User: How can a small helical binder cover a site where greasy side chains on strands lie among polar loops and charged groups? The target is a bacterial RelE/ParE family toxin from a type II toxin-antitoxin system, and the minibinder has 94 residues.

Target sequence: MKLEISDIAKENLKKFNKKDYTKIKEKLIYLCDNYEIIKDSKNITSLVNFSNFYRYRISSDIRAVFQIKDDKITILILKIGHRKDIYK

Starting binder: MTEPKKKFEEALKALQKGNFKETFRLLKSIDVSSLKDPKEAFEMYLGLSLLYWYLAEKIGAKYPKKKAFKLFEKEIKESEKEAKRYYEEYKASQ

In silico complex, binder last:
Amino acid sequence: MKLEISDIAKENLKKFNKKDYTKIKEKLIYLCDNYEIIKDSKNITSLVNFSNFYRYRISSDIRAVFQIKDDKITILILKIGHRKDIYK
Amino acid sequence: MTEPKKKFEEALKALQKGNFKETFRLLKSIDVSSLKDPKEAFEMYLGLSLLYWYLAEKIGAKYPKKKAFKLFEKEIKESEKEAKRYYEEYKASQ
Repeated sequence: MKLEISDIAKENLKKFNKKDYTKIKEKLIYLCDNYEIIKDSKNITSLVNFSNFYRYRISSDIRAVFQIKDDKITILILKIGHRKDIYK
Repeated sequence: MTEPKKKFEEALKALQKGNFKETFRLLKSIDVSSLKDPKEAFEMYLGLSLLYWYLAEKIGAKYPKKKAFKLFEKEIKESEKEAKRYYEEYKASQ
């Protein structure tokens, strides 16, 4: 699948240290490359059941919110943050 | 599908086509109070906050001088506040 990162998510990324930034980028690429394999895993949770908004676990404390675009081949990263700031 | 959910899906499709005015009109027209289940209200307000973010992102991409994180700040904050309130209500009922 294709990976797009929103301007808002890019601003979120600036707030992470170098180590976390590197891990986030690796995990987002992994999500995009392996979505069909991991879409039913415990690391991906539907946030809005009637719409394609999801939460992706990057680490124990870091989450990304993503949306699958209408083309069904693009993952758009909407926000990246700590677990407390992303619903569970 | 409920009327709020239908309008939300229409707004998402309008946004993906770049119809920003129509997206905003649809989002503003959603009456979440018609949803009686706290879980459904929570999900709708969470969806609203996310779709206003997405709308701001798309407008900021087309009009680079606009600060995307400032667009619809009121709508985003209000929707997040309501989402938190209904989330607590839903969890208290469990």

Advisor: In general, it has to bury the nonpolar surface while leaving polar groups with partners or access to water. All structures and binding effects described here come from computational prediction, not laboratory measurement. Each variant mutates the baseline, the best binder so far, and only improvements are carried forward.

User: What consequence does p.Gln16Tyr, in helix 1, have for binding?

Advisor: Predicted binding becomes stronger, and this variant becomes the baseline. Gln16 rests against the target's Asp70, whereas tyrosine hydrogen-bonds to target Gln67 and lies against Gln67, Lys69 and Leu76. A ring with a polar tip plausibly suits this mixed surface. Other contacts also rearrange: binder Glu9 gains a hydrogen bond to target Ser51, while binder Glu43 loses one to target Asn49.

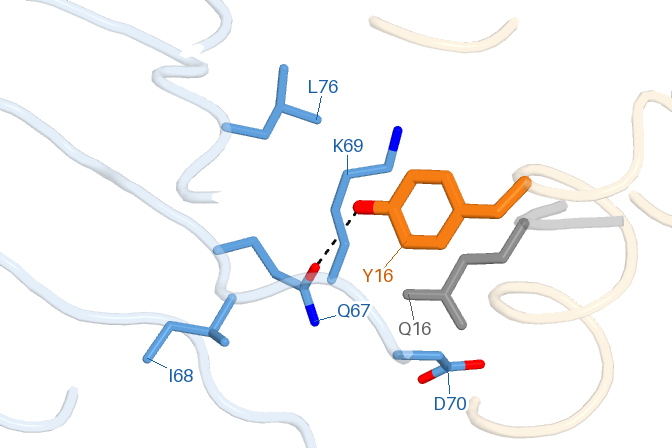
The p.Gln16Tyr site, with the old side chain gray, the new one orange, and target Gln67, Ile68, Lys69, Asp70 and Leu76 blue. The close-ups each come from a single predicted structure, whose polar contacts are dashed; the text follows the consensus of the predictions, so the two can differ.

User: Is p.Phe8Tyr, in the same helix, an improvement or a regression?

Advisor: A large predicted regression. Phe8 nestles against target Phe50, Ser51 and Phe53. With tyrosine, the binder shifts, position 8 hydrogen-bonds to the backbone of target Tyr87, and binder Glu9 loses target Ser51. The added hydroxyl may be hard to accommodate in the original aromatic patch.

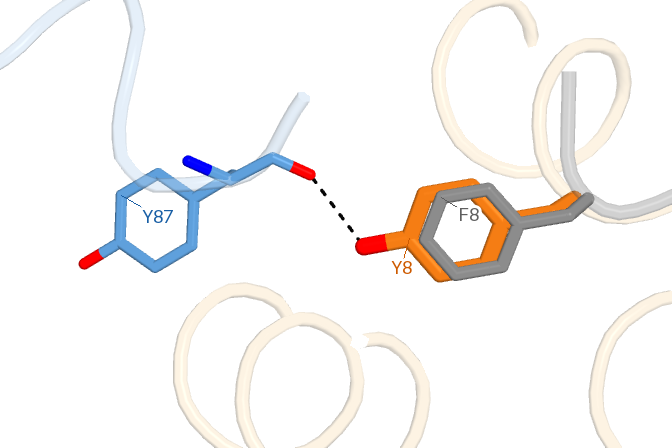
The p.Phe8Tyr site with target Tyr87, the old binder overlaid on the new pose.

User: After p.Ser49Trp, in helix 3, how well does the binder bind?

Advisor: Probably far less well, according to the prediction. Ser49 has no consistent target contact, yet with tryptophan the binder cannot be placed reliably. There may be too little room for so large a ring.

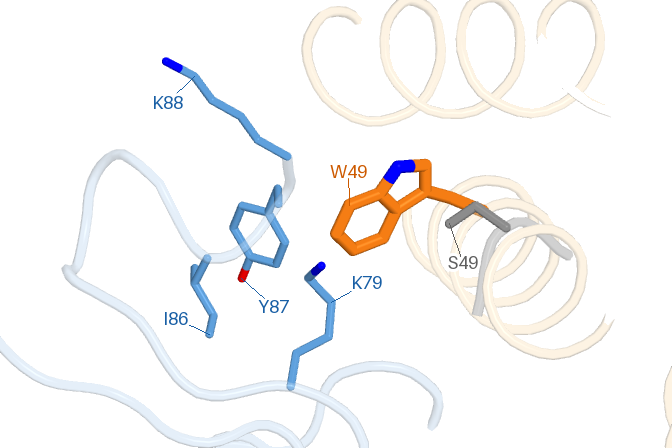
The p.Ser49Trp site with target Lys79, Ile86, Tyr87 and Lys88.

User: What does p.Lys58Asp, further along helix 3, do to binding?

Advisor: Computed binding becomes much weaker. Lys58 has no lasting partner on the target in the baseline, and aspartate only grazes target His82, with the binder sitting differently. The lysine's contacts do not explain the loss.

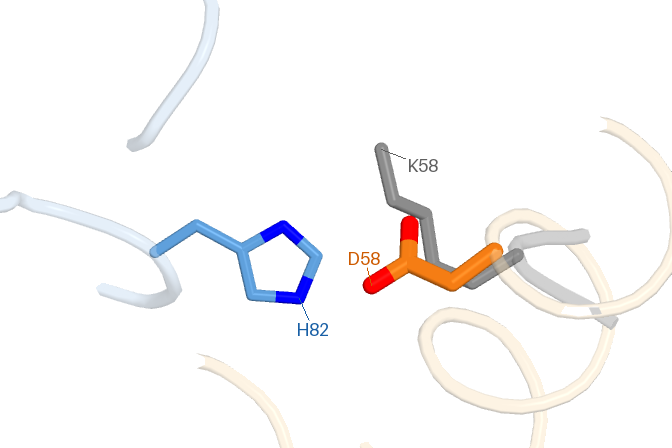
The p.Lys58Asp site with target His82, the old binder overlaid on the new pose.

User: Is p.Glu57Lys, next door, a gain or a loss against the baseline?

Advisor: A large predicted loss. Glu57 lies against target Ser6 and Asp7 and hydrogen-bonds to the backbone of Asp7 and Ile8. Lysine would remove the like-charge pairing with Asp7, but the variant has no dependable placement. Accepting backbone hydrogen bonds, which a lysine side chain cannot do, seems to matter more.

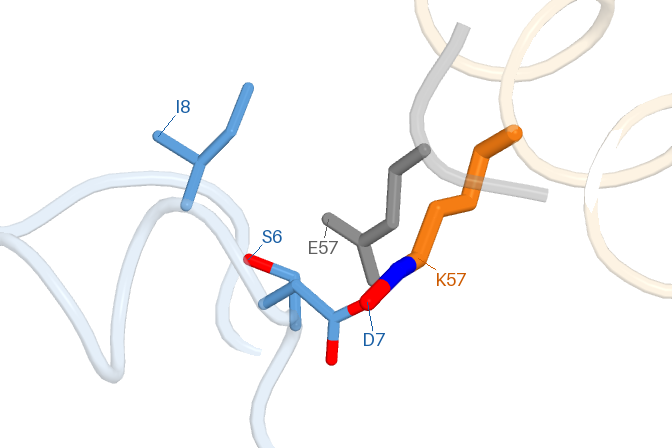
The p.Glu57Lys site with target Ser6, Asp7 and Ile8.

User: How well does the binder hold on after p.Glu9Lys, in helix 1?

Advisor: It is expected to bind less well. Glu9 hydrogen-bonds to target Ser51, which lysine merely brushes. A new contact between binder Leu12 and target Phe53 apparently fails to make up for that bond.

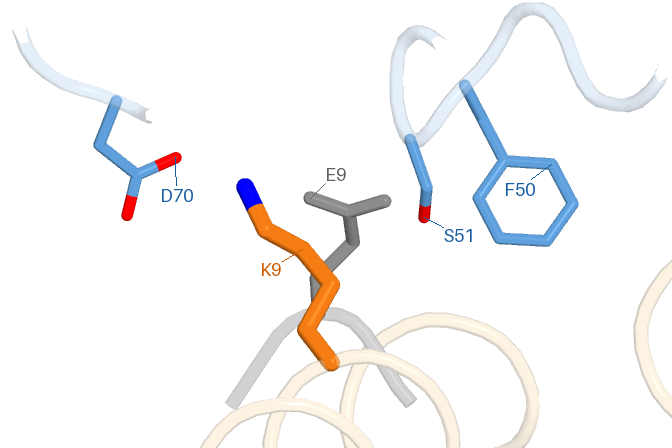
The p.Glu9Lys site with target Phe50, Ser51 and Asp70.

User: What effect does p.Lys5Val, near the start of helix 1, have?

Advisor: Essentially none on predicted binding, so the baseline keeps lysine. Both side chains lean on target Phe50, suggesting that this contact needs no positive charge. Binder Glu9 loses its hydrogen bond to target Ser51, so that bond does not appear indispensable.

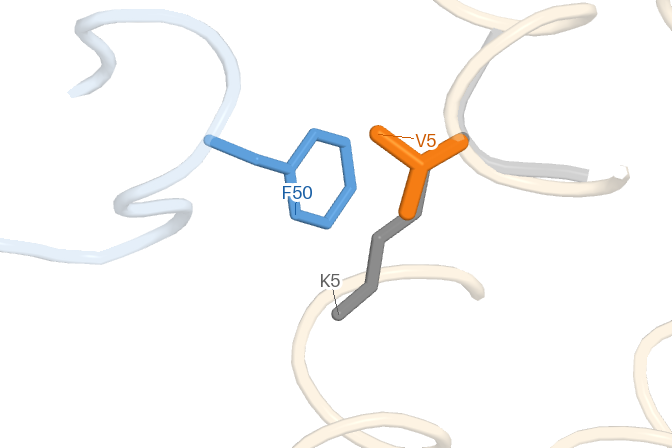
The p.Lys5Val site with target Phe50.

User: Is p.Leu50Val, in the middle of helix 3, an improvement or a regression?

Advisor: A severe regression in the predictions. Leu50 sits on Phe53 and Val65 of the target's strands, and the valine variant finds no convincing docking position. Valine is shorter and less favorable in helices, so it probably fills this hydrophobic spot poorly.

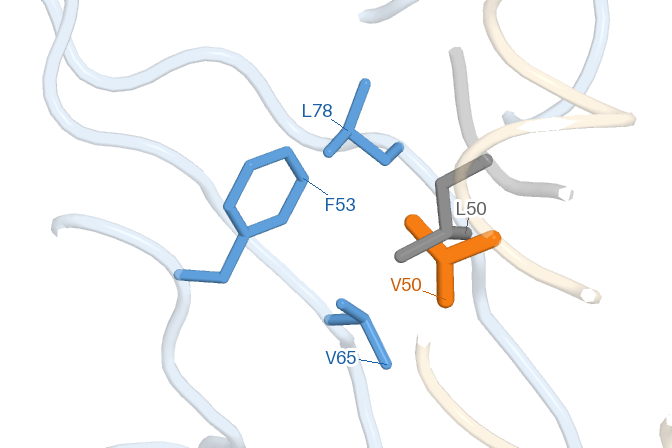
The p.Leu50Val site with target Phe53, Val65 and Leu78.

User: After p.Tyr16Leu, back in helix 1, how does binding look?

Advisor: Much poorer, as modelled. Tyr16 hydrogen-bonds to target Gln67 and covers Lys69 and Leu76, while leucine leaves the binder's position uncertain. Since the original glutamine also trails tyrosine, the ring's reach and its hydroxyl may be useful together.

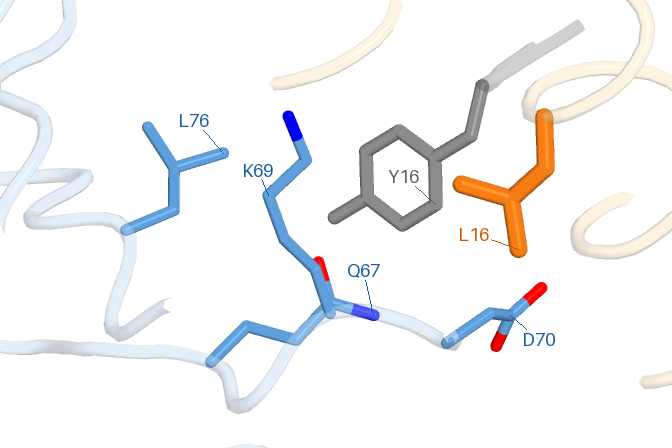
The p.Tyr16Leu site with target Gln67, Lys69, Asp70 and Leu76.

User: What consequence does p.Tyr54Glu, in helix 3, have?

Advisor: Predicted binding becomes weaker. Tyr54 lies across target Ser6, Leu76 and Leu78. Glutamate instead forms a salt bridge with target Arg63 in a different binding arrangement. A charge likely suits the leucine surface poorly, and the new ion pair does not seem to compensate.

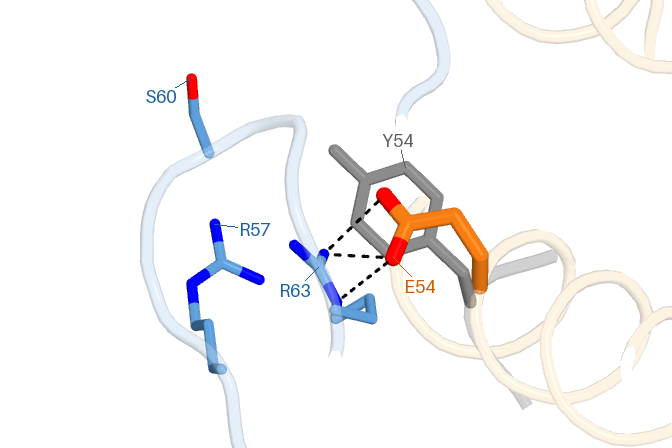
The p.Tyr54Glu site with target Arg57, Ser60 and Arg63, the old binder overlaid on the new pose.

User: Is p.Lys5Gln, in helix 1, a step forward or back?

Advisor: A predicted step forward, and Gln5 joins Tyr16 in the baseline. Glutamine rests on target Phe50, just as lysine and valine do, so the contacts do not explain the gain. Nor is removing the charge a sufficient reason, because valine removes it too.

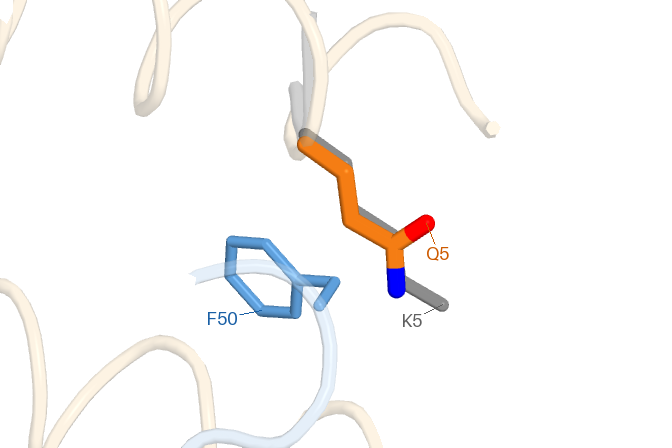
The p.Lys5Gln site with target Phe50.

User: How well does this baseline bind after p.Glu57Lys, in helix 3?

Advisor: Probably less well, the prediction says. Lysine touches target Ile8 but lacks glutamate's hydrogen bonds to the backbone of Asp7 and Ile8. Among other changes, binder Trp53 gains target Lys79 and binder Tyr54 loses target Leu76. On both baselines, the backbone bonds appear worth the nearby like charge.

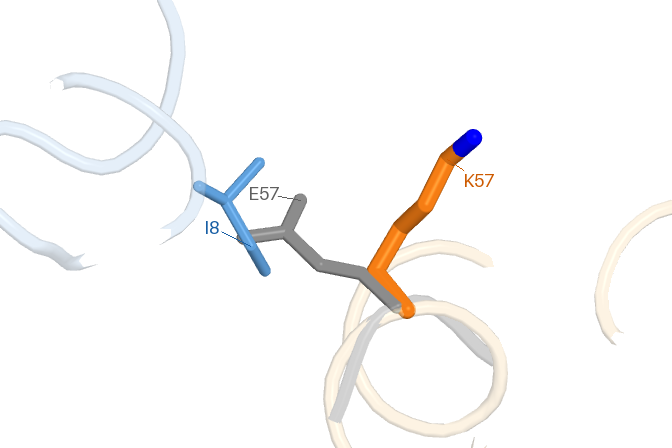
The p.Glu57Lys site with target Ile8, the old binder overlaid on the new pose.

User: What does p.Leu51Pro, within helix 3, do to binding?

Advisor: Modelled binding becomes far weaker. Leu51 only skims target Phe53, yet the proline variant has no trustworthy placement. Proline lacks the backbone hydrogen that a helix needs, so it probably distorts the segment carrying much of the interface.

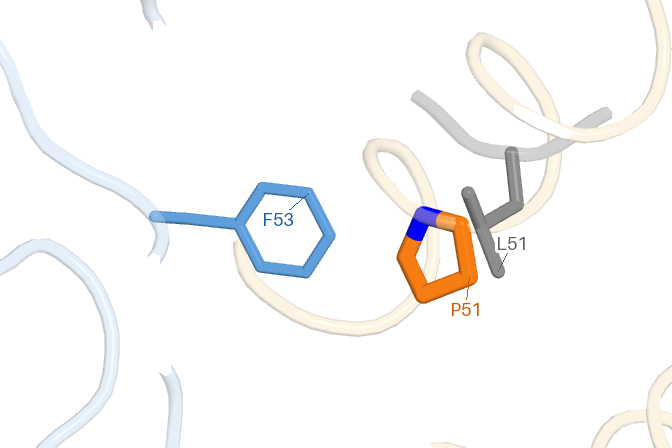
The p.Leu51Pro site with target Phe53.

User: Is p.Tyr54Met, a turn further on, an improvement or a regression?

Advisor: A large computed regression. Methionine keeps target Leu78 and reaches Phe53, but gives up tyrosine's contacts with Ser6 and Leu76. Binder Glu57 also loses its hydrogen bond to the backbone of target Ile8. Together with the glutamate result, this suggests that tyrosine's broad shape matters beyond simple greasiness.

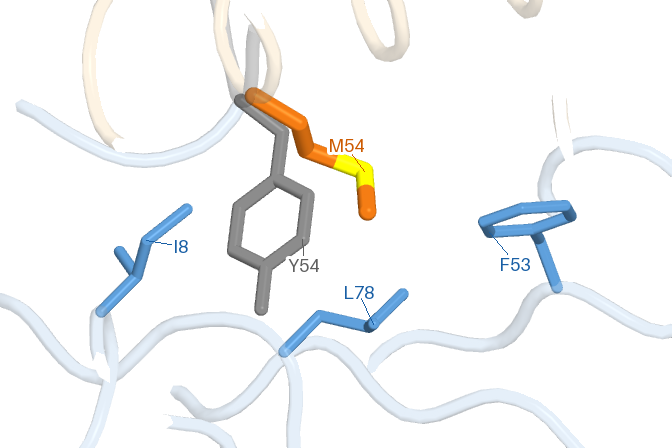
The p.Tyr54Met site with target Ile8, Phe53 and Leu78, the old binder overlaid on the new pose.

User: After p.Phe8Leu, in helix 1, how well does the binder bind?

Advisor: It is predicted to bind far less well. Phe8 fits against target Phe50, Ser51 and Phe53, whereas leucine yields no well-defined complex. A smaller, branched side chain presumably cannot reproduce the fit among aromatic rings.

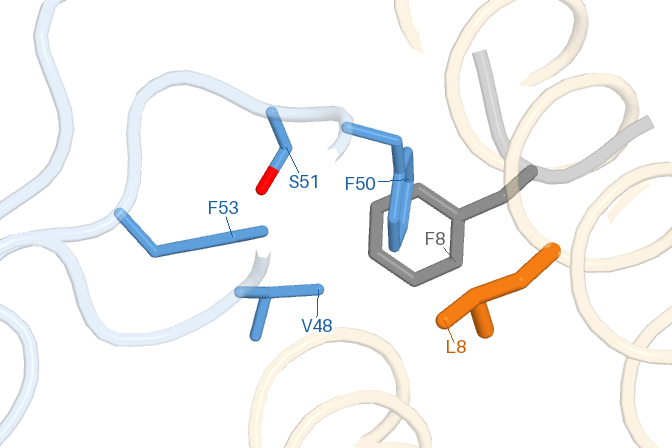
The p.Phe8Leu site with target Val48, Phe50, Ser51 and Phe53.

User: What follows from p.Glu43Asn, early in helix 3?

Advisor: Expected binding becomes much weaker. In this baseline, Glu43 lies along target Leu47 and Val48 and hydrogen-bonds to the backbone of Asn49. Asparagine scarcely reaches those residues, probably because it is shorter, though the lost charge may also count. Binder Leu46 loses target Val48 as well.

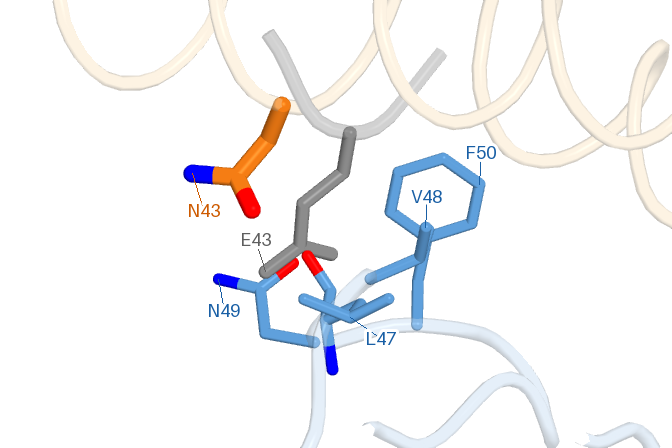
The p.Glu43Asn site with target Leu47, Val48, Asn49 and Phe50.

User: Is p.Trp53Val, also in helix 3, a gain or a loss?

Advisor: A large predicted loss. Tryptophan contacts target Ile8, and valine contacts both Ile8 and Leu78, so the partners alone do not explain it. The much larger tryptophan may bury more surface.

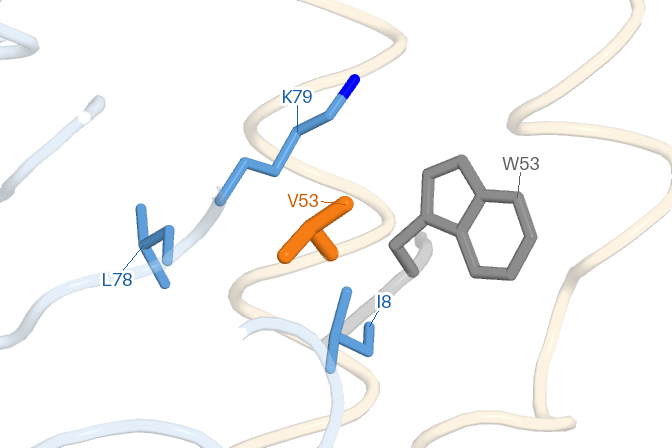
The p.Trp53Val site with target Ile8, Leu78 and Lys79.

User: How does binding fare after p.Phe8Trp, in helix 1?

Advisor: Far worse, by prediction. Phenylalanine's fit against target Phe50, Ser51 and Phe53 gives way to a complex with no reliable arrangement. With tyrosine and leucine also doing badly, this patch seems selective for both size and a plain aromatic ring.

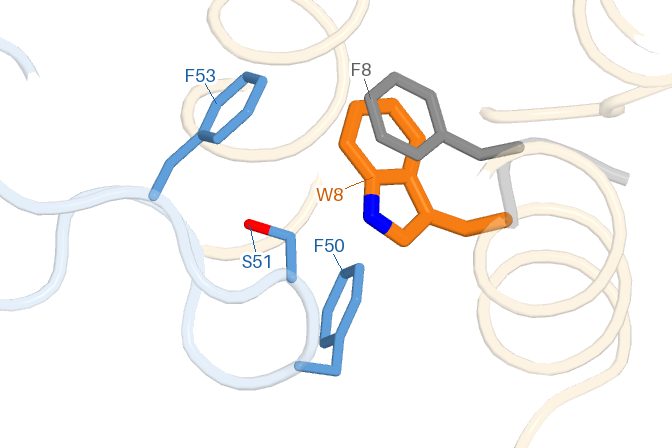
The p.Phe8Trp site with target Phe50, Ser51 and Phe53.

User: What consequence does p.Leu50Arg, in helix 3, have?

Advisor: Computed binding becomes much weaker. Leucine covers target Phe53 and Val65, while arginine leaves the docking unresolved. Burying a long, charged side chain there is probably costly, and the valine result suggests that even a nonpolar one needs a suitable shape.

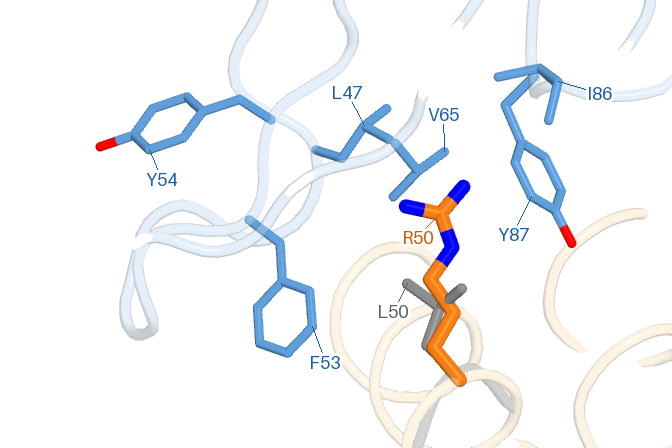
The p.Leu50Arg site with target Leu47, Phe53, Tyr54, Val65, Ile86 and Tyr87, the variant overlaid on the earlier design's pose.

User: Which design is best overall?

Advisor: The p.Lys5Gln/p.Gln16Tyr variant, which is predicted to bind far better than the starting binder and has a confidently modelled interface.

Final binder: MTEPQKKFEEALKALYKGNFKETFRLLKSIDVSSLKDPKEAFEMYLGLSLLYWYLAEKIGAKYPKKKAFKLFEKEIKESEKEAKRYYEEYKASQ

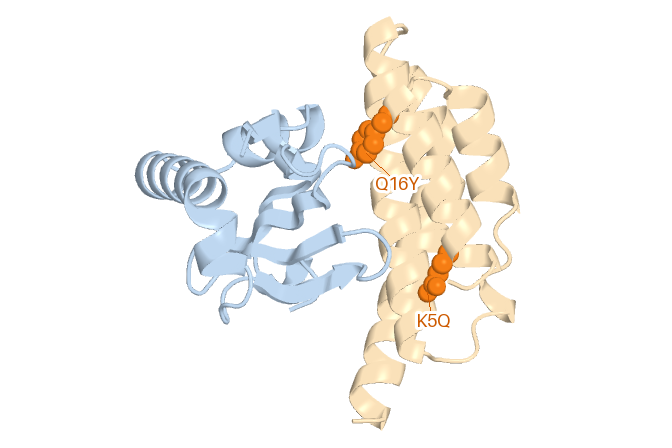
The whole final complex, with the target pale blue, the binder pale orange, and the side chains from p.Lys5Gln/p.Gln16Tyr as orange spheres.

User: What does this target want from a binder?

Advisor: The predictions favor a closely fitted hydrophobic face on binder helices 1 and 3. That means phenylalanine at position 8 for target Phe50 and Phe53, leucine at 50 for target Phe53 and Val65, tryptophan at 53 for target Ile8, and tyrosine at 54 for target Leu76 and Leu78. Binder Phe42, Met44, Leu46 and Phe69 extend the nonpolar contact, though no variant tests them.

Around that face, they favor side chains long enough to reach hydrogen-bond partners: tyrosine at 16 for target Gln67, glutamates at 43 and 57 for the target's backbone and, less critically, glutamate at 9 for target Ser51. Glutamine is preferred at binder position 5, for reasons that remain unclear.

They disfavor resizing the central hydrophobic residues, adding charge at binder positions 50 or 54, and placing a bulky ring at 49 or proline within helix 3. They also disfavor charge reversal at 9, 57 or 58, even where a neighboring like charge makes it look attractive.